# A helical minibinder against a MerR family regulator from Snodgrassella

The binder covers a largely hydrophobic surface near the C-terminus of a MerR family transcriptional regulator from Snodgrassella. This surface consists of the end of one helix, a short loop and the long helix that follows, with charged residues around its edges. The binder, a 71-residue miniprotein, lays its first two helices against it. All structures and outcomes here are model predictions, so experiments could show different effects on binding.

Target sequence: MNNIQQDIELSFDDLVRACDNQSSWVLSLIAESVIPATQKPELERYTGYHMAIARRAWRIHRDFDASASATALILQLLDEVEDLRRRG

Starting binder sequence: MSDKEEIISEFIEAVKLAYVKYKRAKKSGKSTKRFKRYADGLEEFYNNVKDLLSDEERKDVEKILKEMRSS

Here is the predicted structure of the unmutated complex.
Amino acid sequence: MNNIQQDIELSFDDLVRACDNQSSWVLSLIAESVIPATQKPELERYTGYHMAIARRAWRIHRDFDASASATALILQLLDEVEDLRRRG
Amino acid sequence: MSDKEEIISEFIEAVKLAYVKYKRAKKSGKSTKRFKRYADGLEEFYNNVKDLLSDEERKDVEKILKEMRSS
């Protein structure tokens, strides 16, 4: 079973493809720490979690023309809402 | 579009959460300065989507953002 590397090893290009080939958008997500900050994103390995976040952020940007910083704040607050709901 | 409605609903929840945190900080005597930055970011998104909100939703969001910015 050698699929574990493909399941947890996504490239920067994979994230860009998931964001309609908008590499500058993915770089902006890294700059806002929505995706882990790195100096060499093309050498970094990403997980399916990072792919899911990038796609969610892309939809917010695409559908509402939100900046990367506004998108990052919305995602942060939504994570906190989910945490609060779990506590009751 | 259900995706757009979901994101709008999540935005309103985010505004309400920020307001709860703002009120807790104010009651506890803690700094509320960070909530000016929250209001700035939330207002940017609000200006992009306000035409999609109801009159009641717009009034609620604007009141919250104005109060948080005044800190």

Each candidate is made from, and compared with, the best design so far, called the reference. Mutations always refer to the binder.

## The hydrophobic face and its rim

The first candidate changes alanine 14 to phenylalanine and tyrosine 38 to alanine, and it scores below the starting design. In that design, Ala14 on binder helix 1 rests on target Leu77, while Tyr38 on helix 2 lies against target Leu73. The model cannot place the mutant with confidence, so its contacts are unknown. A large ring may crowd the space at 14, or alanine may leave target Leu73 uncovered, but the effects cannot be separated.

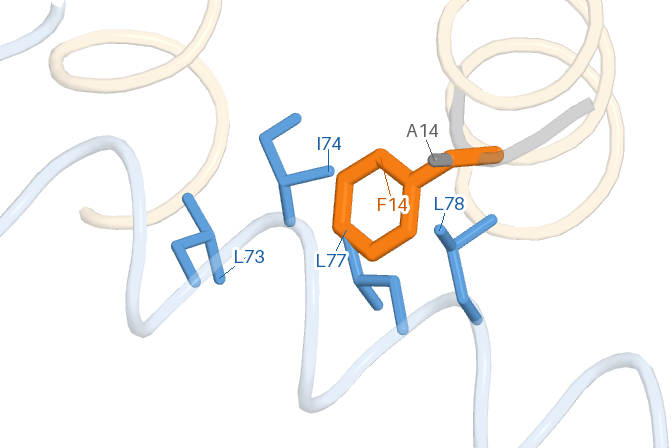
Alanine 14 to phenylalanine, laid onto the earlier design's pose near target Leu73, Ile74, Leu77 and Leu78, with the old side chain gray, the new one orange and target residues blue. Only one of the repeated predictions is pictured each time, with dashes for its possible hydrogen bonds; some don't hold up in repeat predictions, and the text doesn't count them.

Glutamate 10 to lysine, paired with phenylalanine 45 to leucine, also scores below the reference. Binder Glu10, on helix 1, forms a salt bridge with target Arg56 and touches target Leu78. Binder Phe45, on helix 2, meets target Ile60, Phe64 and Ala66. Again no reliable pose emerges. Placing a positive charge near an arginine and shrinking a hydrophobic side chain are both plausible costs.

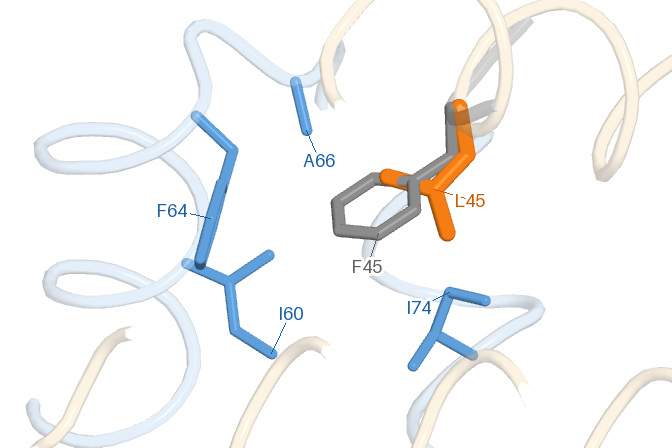
Phenylalanine 45 to leucine, laid onto the earlier design's pose near target Ile60, Phe64, Ala66 and Ile74.

With lysine 21 to leucine, the candidate scores level with the reference, which is retained. The lysine on helix 1 pairs with target Glu80, whereas leucine only grazes that residue. The salt bridge appears to add little, as is common for ion pairs exposed to water.

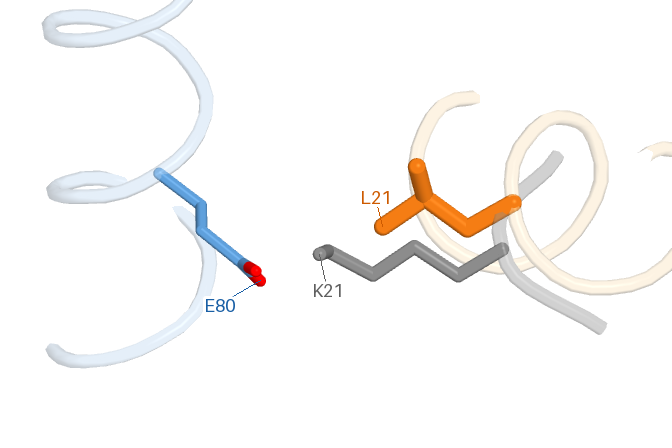
Lysine 21 to leucine beside target Glu80.

Changing leucine 42 to methionine and glutamate 44 to aspartate, both on helix 2, gives a candidate that scores below the reference. Binder Leu42 sits against target Leu73 and Leu77, and binder Glu44 hydrogen bonds to target Ser67 in the loop. The mutant's placement is too uncertain to show what replaces these contacts. Both mutations are conservative, but methionine is more flexible than leucine, and aspartate may be too short to reach the serine.

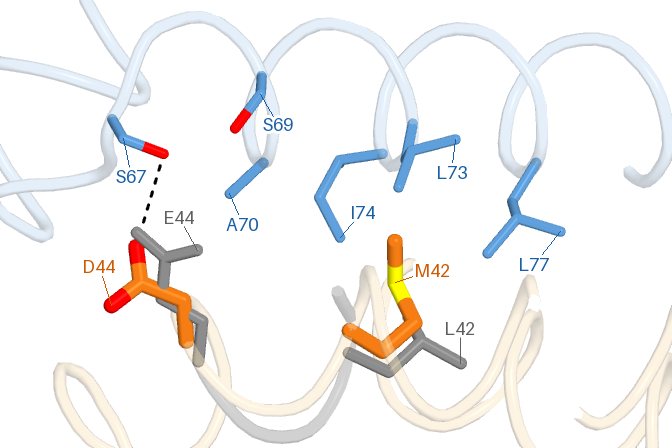
Leucine 42 to methionine and glutamate 44 to aspartate, with target Ser67, Ser69, Ala70, Leu73, Ile74 and Leu77.

The next candidate combines isoleucine 7 to phenylalanine, glutamate 13 to aspartate and tyrosine 38 to histidine. It scores far above the reference and replaces it, carrying all three mutations forward. On helix 1, Ile7 touches target Ile60 and Phe64, while the new ring lies against target Phe64 and Ile74. Binder Asp13 keeps the salt bridge to target Arg85 and adds contact with target Val81. Binder His38 covers target Leu73, as the tyrosine does.

Neighboring contacts shift too. Binder Ala18 gains target Leu77 and binder Glu44 gains target Ala70, while binder Lys4 and Ile8 lose target Asp63 and Phe64, respectively. Binder Glu10 gives up its bridge to target Arg56 and approaches the like charge of target Glu82. Better filling of the hydrophobic surface by Phe7 is a reasonable explanation for the gain, although no single mutation can be credited.

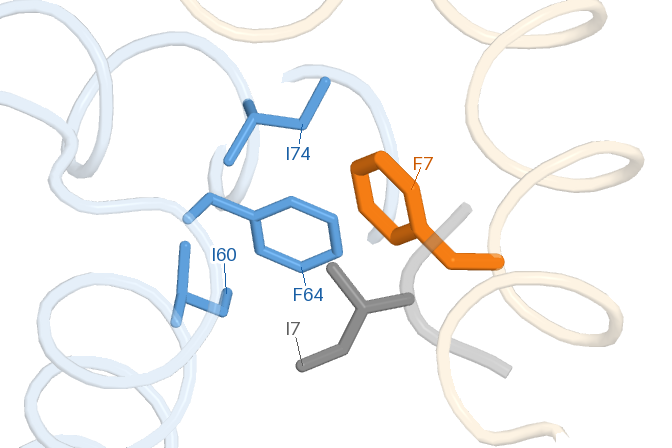
Isoleucine 7 to phenylalanine among target Ile60, Phe64 and Ile74.

## Helix 2 along the target loop

Asparagine 48 to lysine together with leucine 52 to methionine scores below the new reference. Binder Asn48 touches target Phe64 and hydrogen bonds to its backbone; lysine keeps the packing but loses the bond. Neither side chain at 52 makes steady contact with the target. The lost hydrogen bond may explain the decline, which occurs even though binder Glu10 regains its bridge to target Arg56.

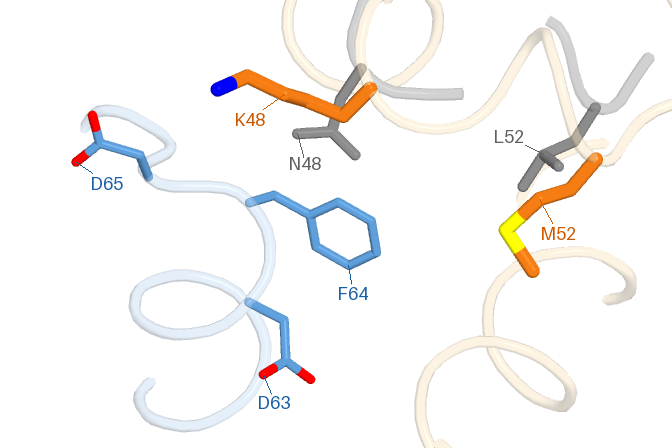
Asparagine 48 to lysine and leucine 52 to methionine near target Asp63, Phe64 and Asp65.

A candidate carrying arginine 34 to isoleucine and glycine 41 to leucine scores above the reference, and both mutations are kept. Position 34 has no lasting target contact before or after. Binder Gly41 only brushes target Ala70 and Leu73, whereas leucine settles against both and against target Ser69. Leucine probably fills a gap, and it also favors a helix more than glycine does, though a contribution from Ile34 cannot be excluded.

Elsewhere, binder Phe7 gains target Ile60 and Leu78, binder Lys4 returns to target Asp63, and binder Glu10 moves away from target Glu82. Binder Asp13 loses target Val81, and binder Glu44 loses a hydrogen bond to the backbone of target Ser67.

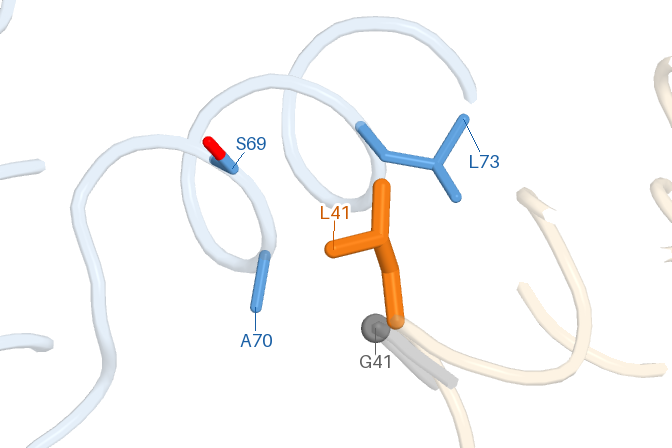
Glycine 41 to leucine with target Ser69, Ala70 and Leu73.

On its own, leucine 52 to methionine scores about even with the reference and is not adopted. Either side chain makes only glancing contact with target Phe64, which suggests that this end of helix 2 has little part in the interface.

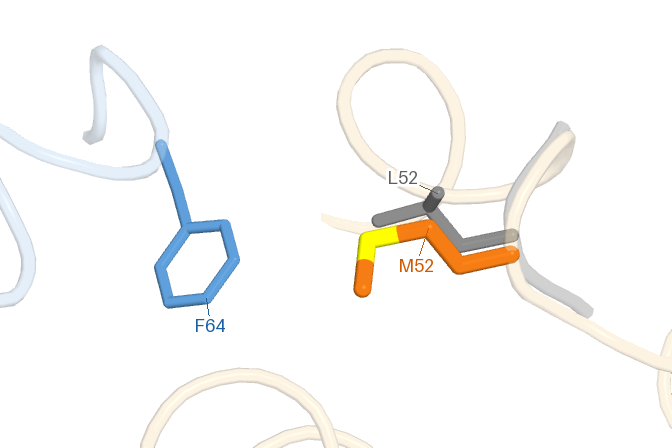
Leucine 52 to methionine near target Phe64.

## Helix 1 over target Ile74

Phenylalanine 11 to tryptophan scores above the reference and is carried forward. Because it is the only mutation, the gain belongs to it. Both rings rest on target Ile74, and the broader indole may cover this hydrophobic patch more completely. Binder Leu17 also gains target Leu84. However, binder Phe7 loses target Ile74, binder Glu10 loosens from target Leu78, and binder Lys21 stops packing against target Glu80 while keeping its salt bridge. The improvement thus seems to reflect fit more than added contacts.

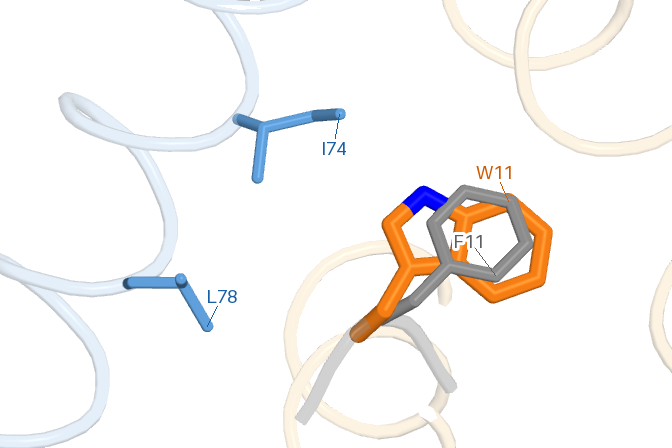
Phenylalanine 11 to tryptophan with target Ile74 and Leu78.

## Polar positions around the interface

Lysine 23 to glutamate with asparagine 48 to lysine scores on a par with the reference, so neither is kept. Position 23 on helix 1 has no steady target contact with either charge. Binder Asn48 now hydrogen bonds to the backbones of target Phe64 and Asp65. Lysine retains only the bond to Asp65, but adds a salt bridge to that residue and packs against it and target Ala66.

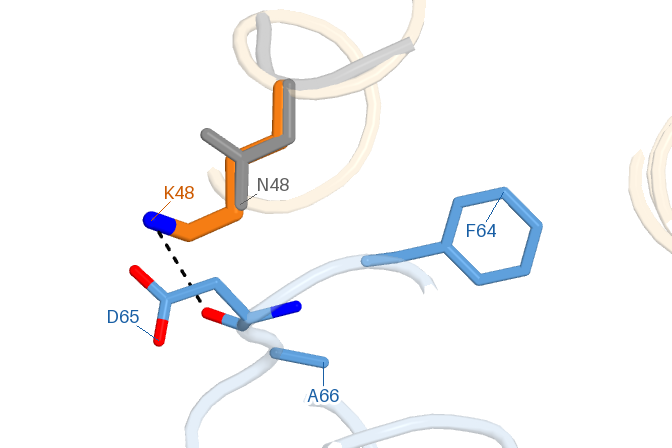
Asparagine 48 to lysine at target Phe64, Asp65 and Ala66.

Asparagine 48 to lysine alone likewise scores level, leaving the reference in place. The same exchange occurs, and the salt bridge to target Asp65 plausibly offsets the lost backbone bond. That bridge is absent from the earlier lysine 48 and methionine 52 candidate, which may be why that one fares worse.

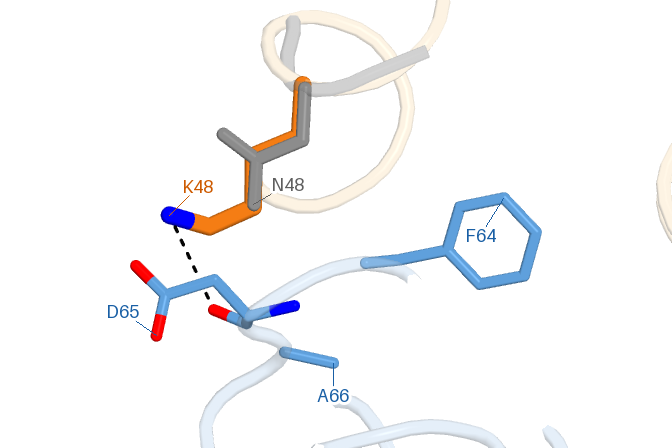
The single mutation asparagine 48 to lysine beside target Phe64, Asp65 and Ala66.

When lysine 21 to leucine accompanies asparagine 48 to lysine, the candidate again scores even and is set aside. Binder Lys48 engages the loop as before. Binder Leu21 gives up the bridge to target Glu80 and only skims that residue and target Leu77. Binder Phe7 regains target Ile74 while binder Leu17 loses target Leu84. Each mutation is neutral separately, and combining them reveals no benefit.

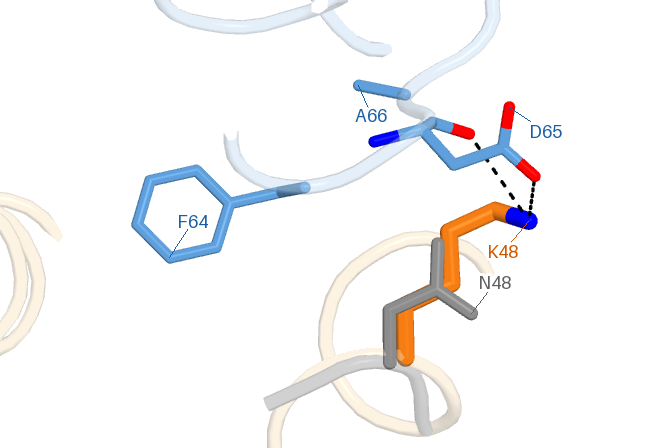
Asparagine 48 to lysine, from the candidate that also carries leucine 21, with target Phe64, Asp65 and Ala66.

The combination of glutamate 10 to threonine, leucine 41 to glutamate and glutamate 44 to alanine scores below the reference. Where binder Glu10 just reaches target Leu78, threonine packs against it and target Arg85, and hydrogen bonds to the arginine. Binder Glu41 stays against target Ser69 and Ala70, bonding to the serine and to the alanine's backbone, but it leaves target Leu73. Alanine at 44 forfeits the hydrogen bonds to the side chain and backbone of target Ser67, and binder Leu17 loses target Leu77. The new polar contacts apparently do not repay these losses.

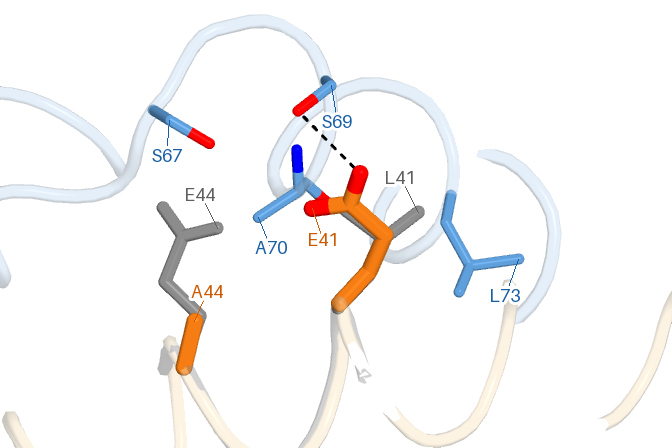
Leucine 41 to glutamate and glutamate 44 to alanine, with target Ser67, Ser69, Ala70 and Leu73.

Serine 9 to leucine scores about the same as the reference and is not retained. Neither residue at this helix 1 position engages the target, so the added hydrophobic surface has no partner there. Binder Leu17 loses target Leu84 without evident cost.

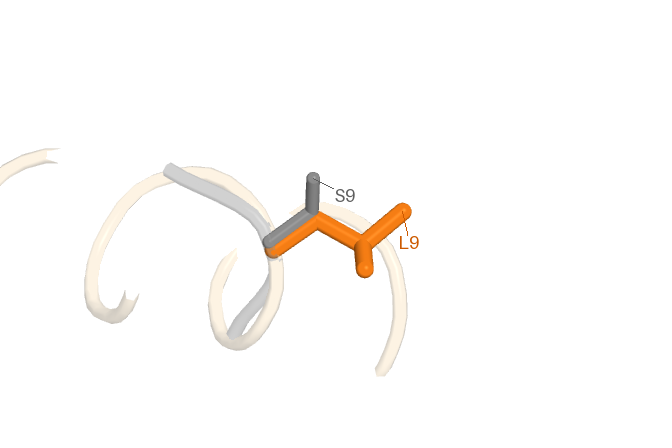
Serine 9 to leucine, with no target residue close enough to be drawn.

A candidate with asparagine 48 to lysine and leucine 65 to isoleucine scores level with the reference, which stands. Binder Lys48 once more trades the backbone bond to target Phe64 for a salt bridge to target Asp65. Binder position 65, on helix 3, makes no steady target contact with either side chain.

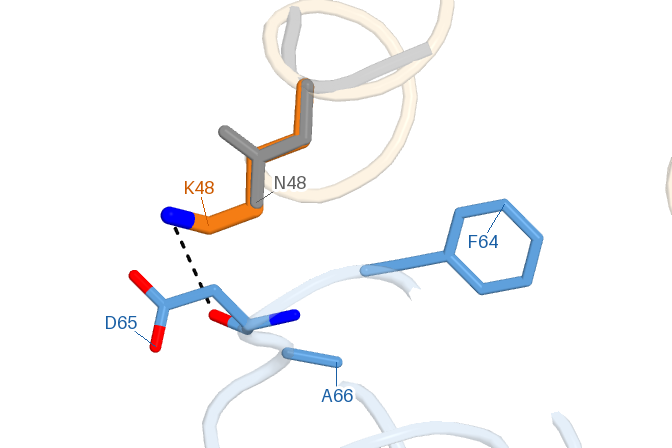
Asparagine 48 to lysine, from the candidate that also carries isoleucine 65, near target Phe64, Asp65 and Ala66.

## Side chains in and beside the hydrophobic face

Phenylalanine 7 to tyrosine, made with arginine 37 to glutamine, scores far below the reference. Tyrosine touches the same target residues as phenylalanine: Ile60, Phe64 and Leu78. On helix 2, glutamine loses only a faint contact with target Ser69. The contacts do not account for so large a drop. Burying a hydroxyl among nonpolar side chains could be costly, but the tyrosine is not tested alone.

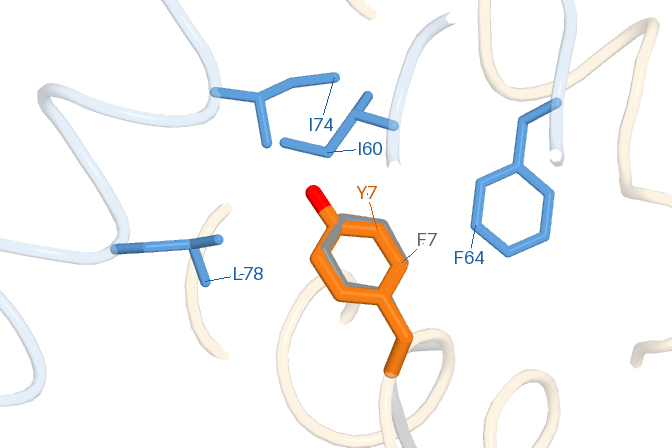
Phenylalanine 7 to tyrosine among target Ile60, Phe64, Ile74 and Leu78.

Reversing a charge on helix 1, arginine 24 to glutamate, gives a candidate that scores even with the reference and is not kept. Neither side chain has a steady target contact. Binder Leu17 again loses target Leu84, suggesting that this contact is dispensable.

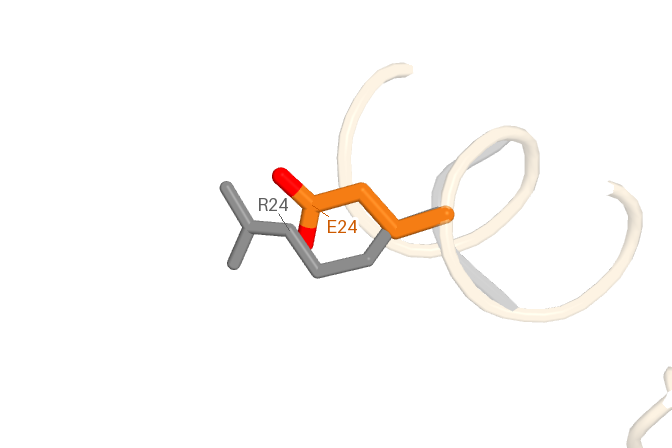
Arginine 24 to glutamate, with no target residue near enough to be shown.

Lysine 4 to leucine with leucine 41 to glutamate scores far below the reference. At the start of helix 1, lysine touches target Asp63 and Phe64, while leucine keeps only Phe64. Binder Glu41 hydrogen bonds to target Ser69 and touches target Ala70, but again leaves target Leu73. The losses spread: binder Ile8 leaves target Phe64, binder Phe45 leaves target Ala66, and binder Asn48 loses its backbone bond to target Asp65. Both candidates with Glu41 fall below the reference, consistent with a need for a nonpolar residue there, although each carries other mutations.

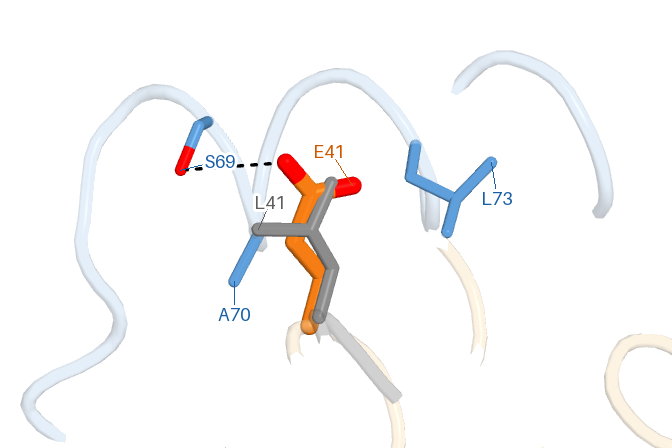
Leucine 41 to glutamate with target Ser69, Ala70 and Leu73.

## The resulting design

The best design overall is the reference established by tryptophan 11. It scores far above the start, and its interface is predicted with confidence. It carries isoleucine 7 to phenylalanine, phenylalanine 11 to tryptophan, glutamate 13 to aspartate, arginine 34 to isoleucine, tyrosine 38 to histidine and glycine 41 to leucine.

Final binder sequence: MSDKEEFISEWIDAVKLAYVKYKRAKKSGKSTKIFKRHADLLEEFYNNVKDLLSDEERKDVEKILKEMRSS

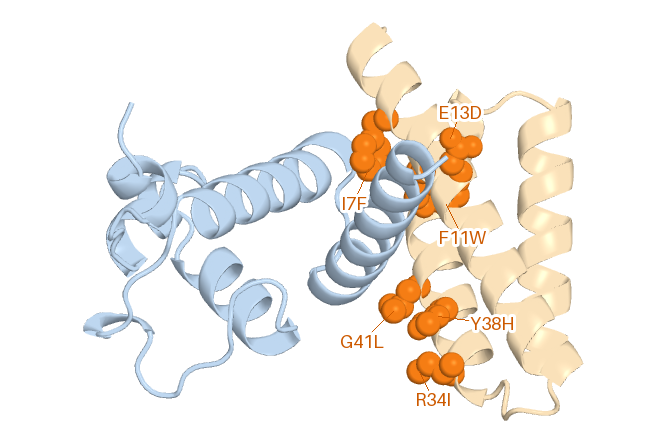
The whole final complex, with the target pale blue, the binder pale orange and side chains that differ from the start as orange spheres.

## What the target wants from a binder

The predictions favor close nonpolar coverage of target Ile60, Phe64, Leu73, Ile74, Leu77 and Leu78. Binder Phe7, Trp11 and Phe45 supply aromatic rings at the Phe64 and Ile74 end, supported by Ile8 and Val49. Binder Leu41, Leu42 and His38 cover target Leu73, while small Ala14 and Ala18, with Leu17, lie over target Leu77. Only tryptophan 11 shows a benefit in isolation.

At the edges, the favored design has polar partners: binder Glu44 for target Ser67, Asn48 or equally lysine for the loop around target Asp65, Lys4 beside target Asp63, and Asp13 for target Arg85. The salt bridge from binder Lys21 appears optional, and the mutations tested at binder positions 9, 23, 24, 52 and 65 offer no predicted gain.

The predictions argue most against a negative charge at binder position 41 and a hydroxyl on the ring at 7. They also suggest caution with bulk at 14, leucine at 4, lysine at 10, methionine at 42, alanine at 38 and shorter side chains at 44 or 45. Each of these warnings rests on candidates with more than one mutation.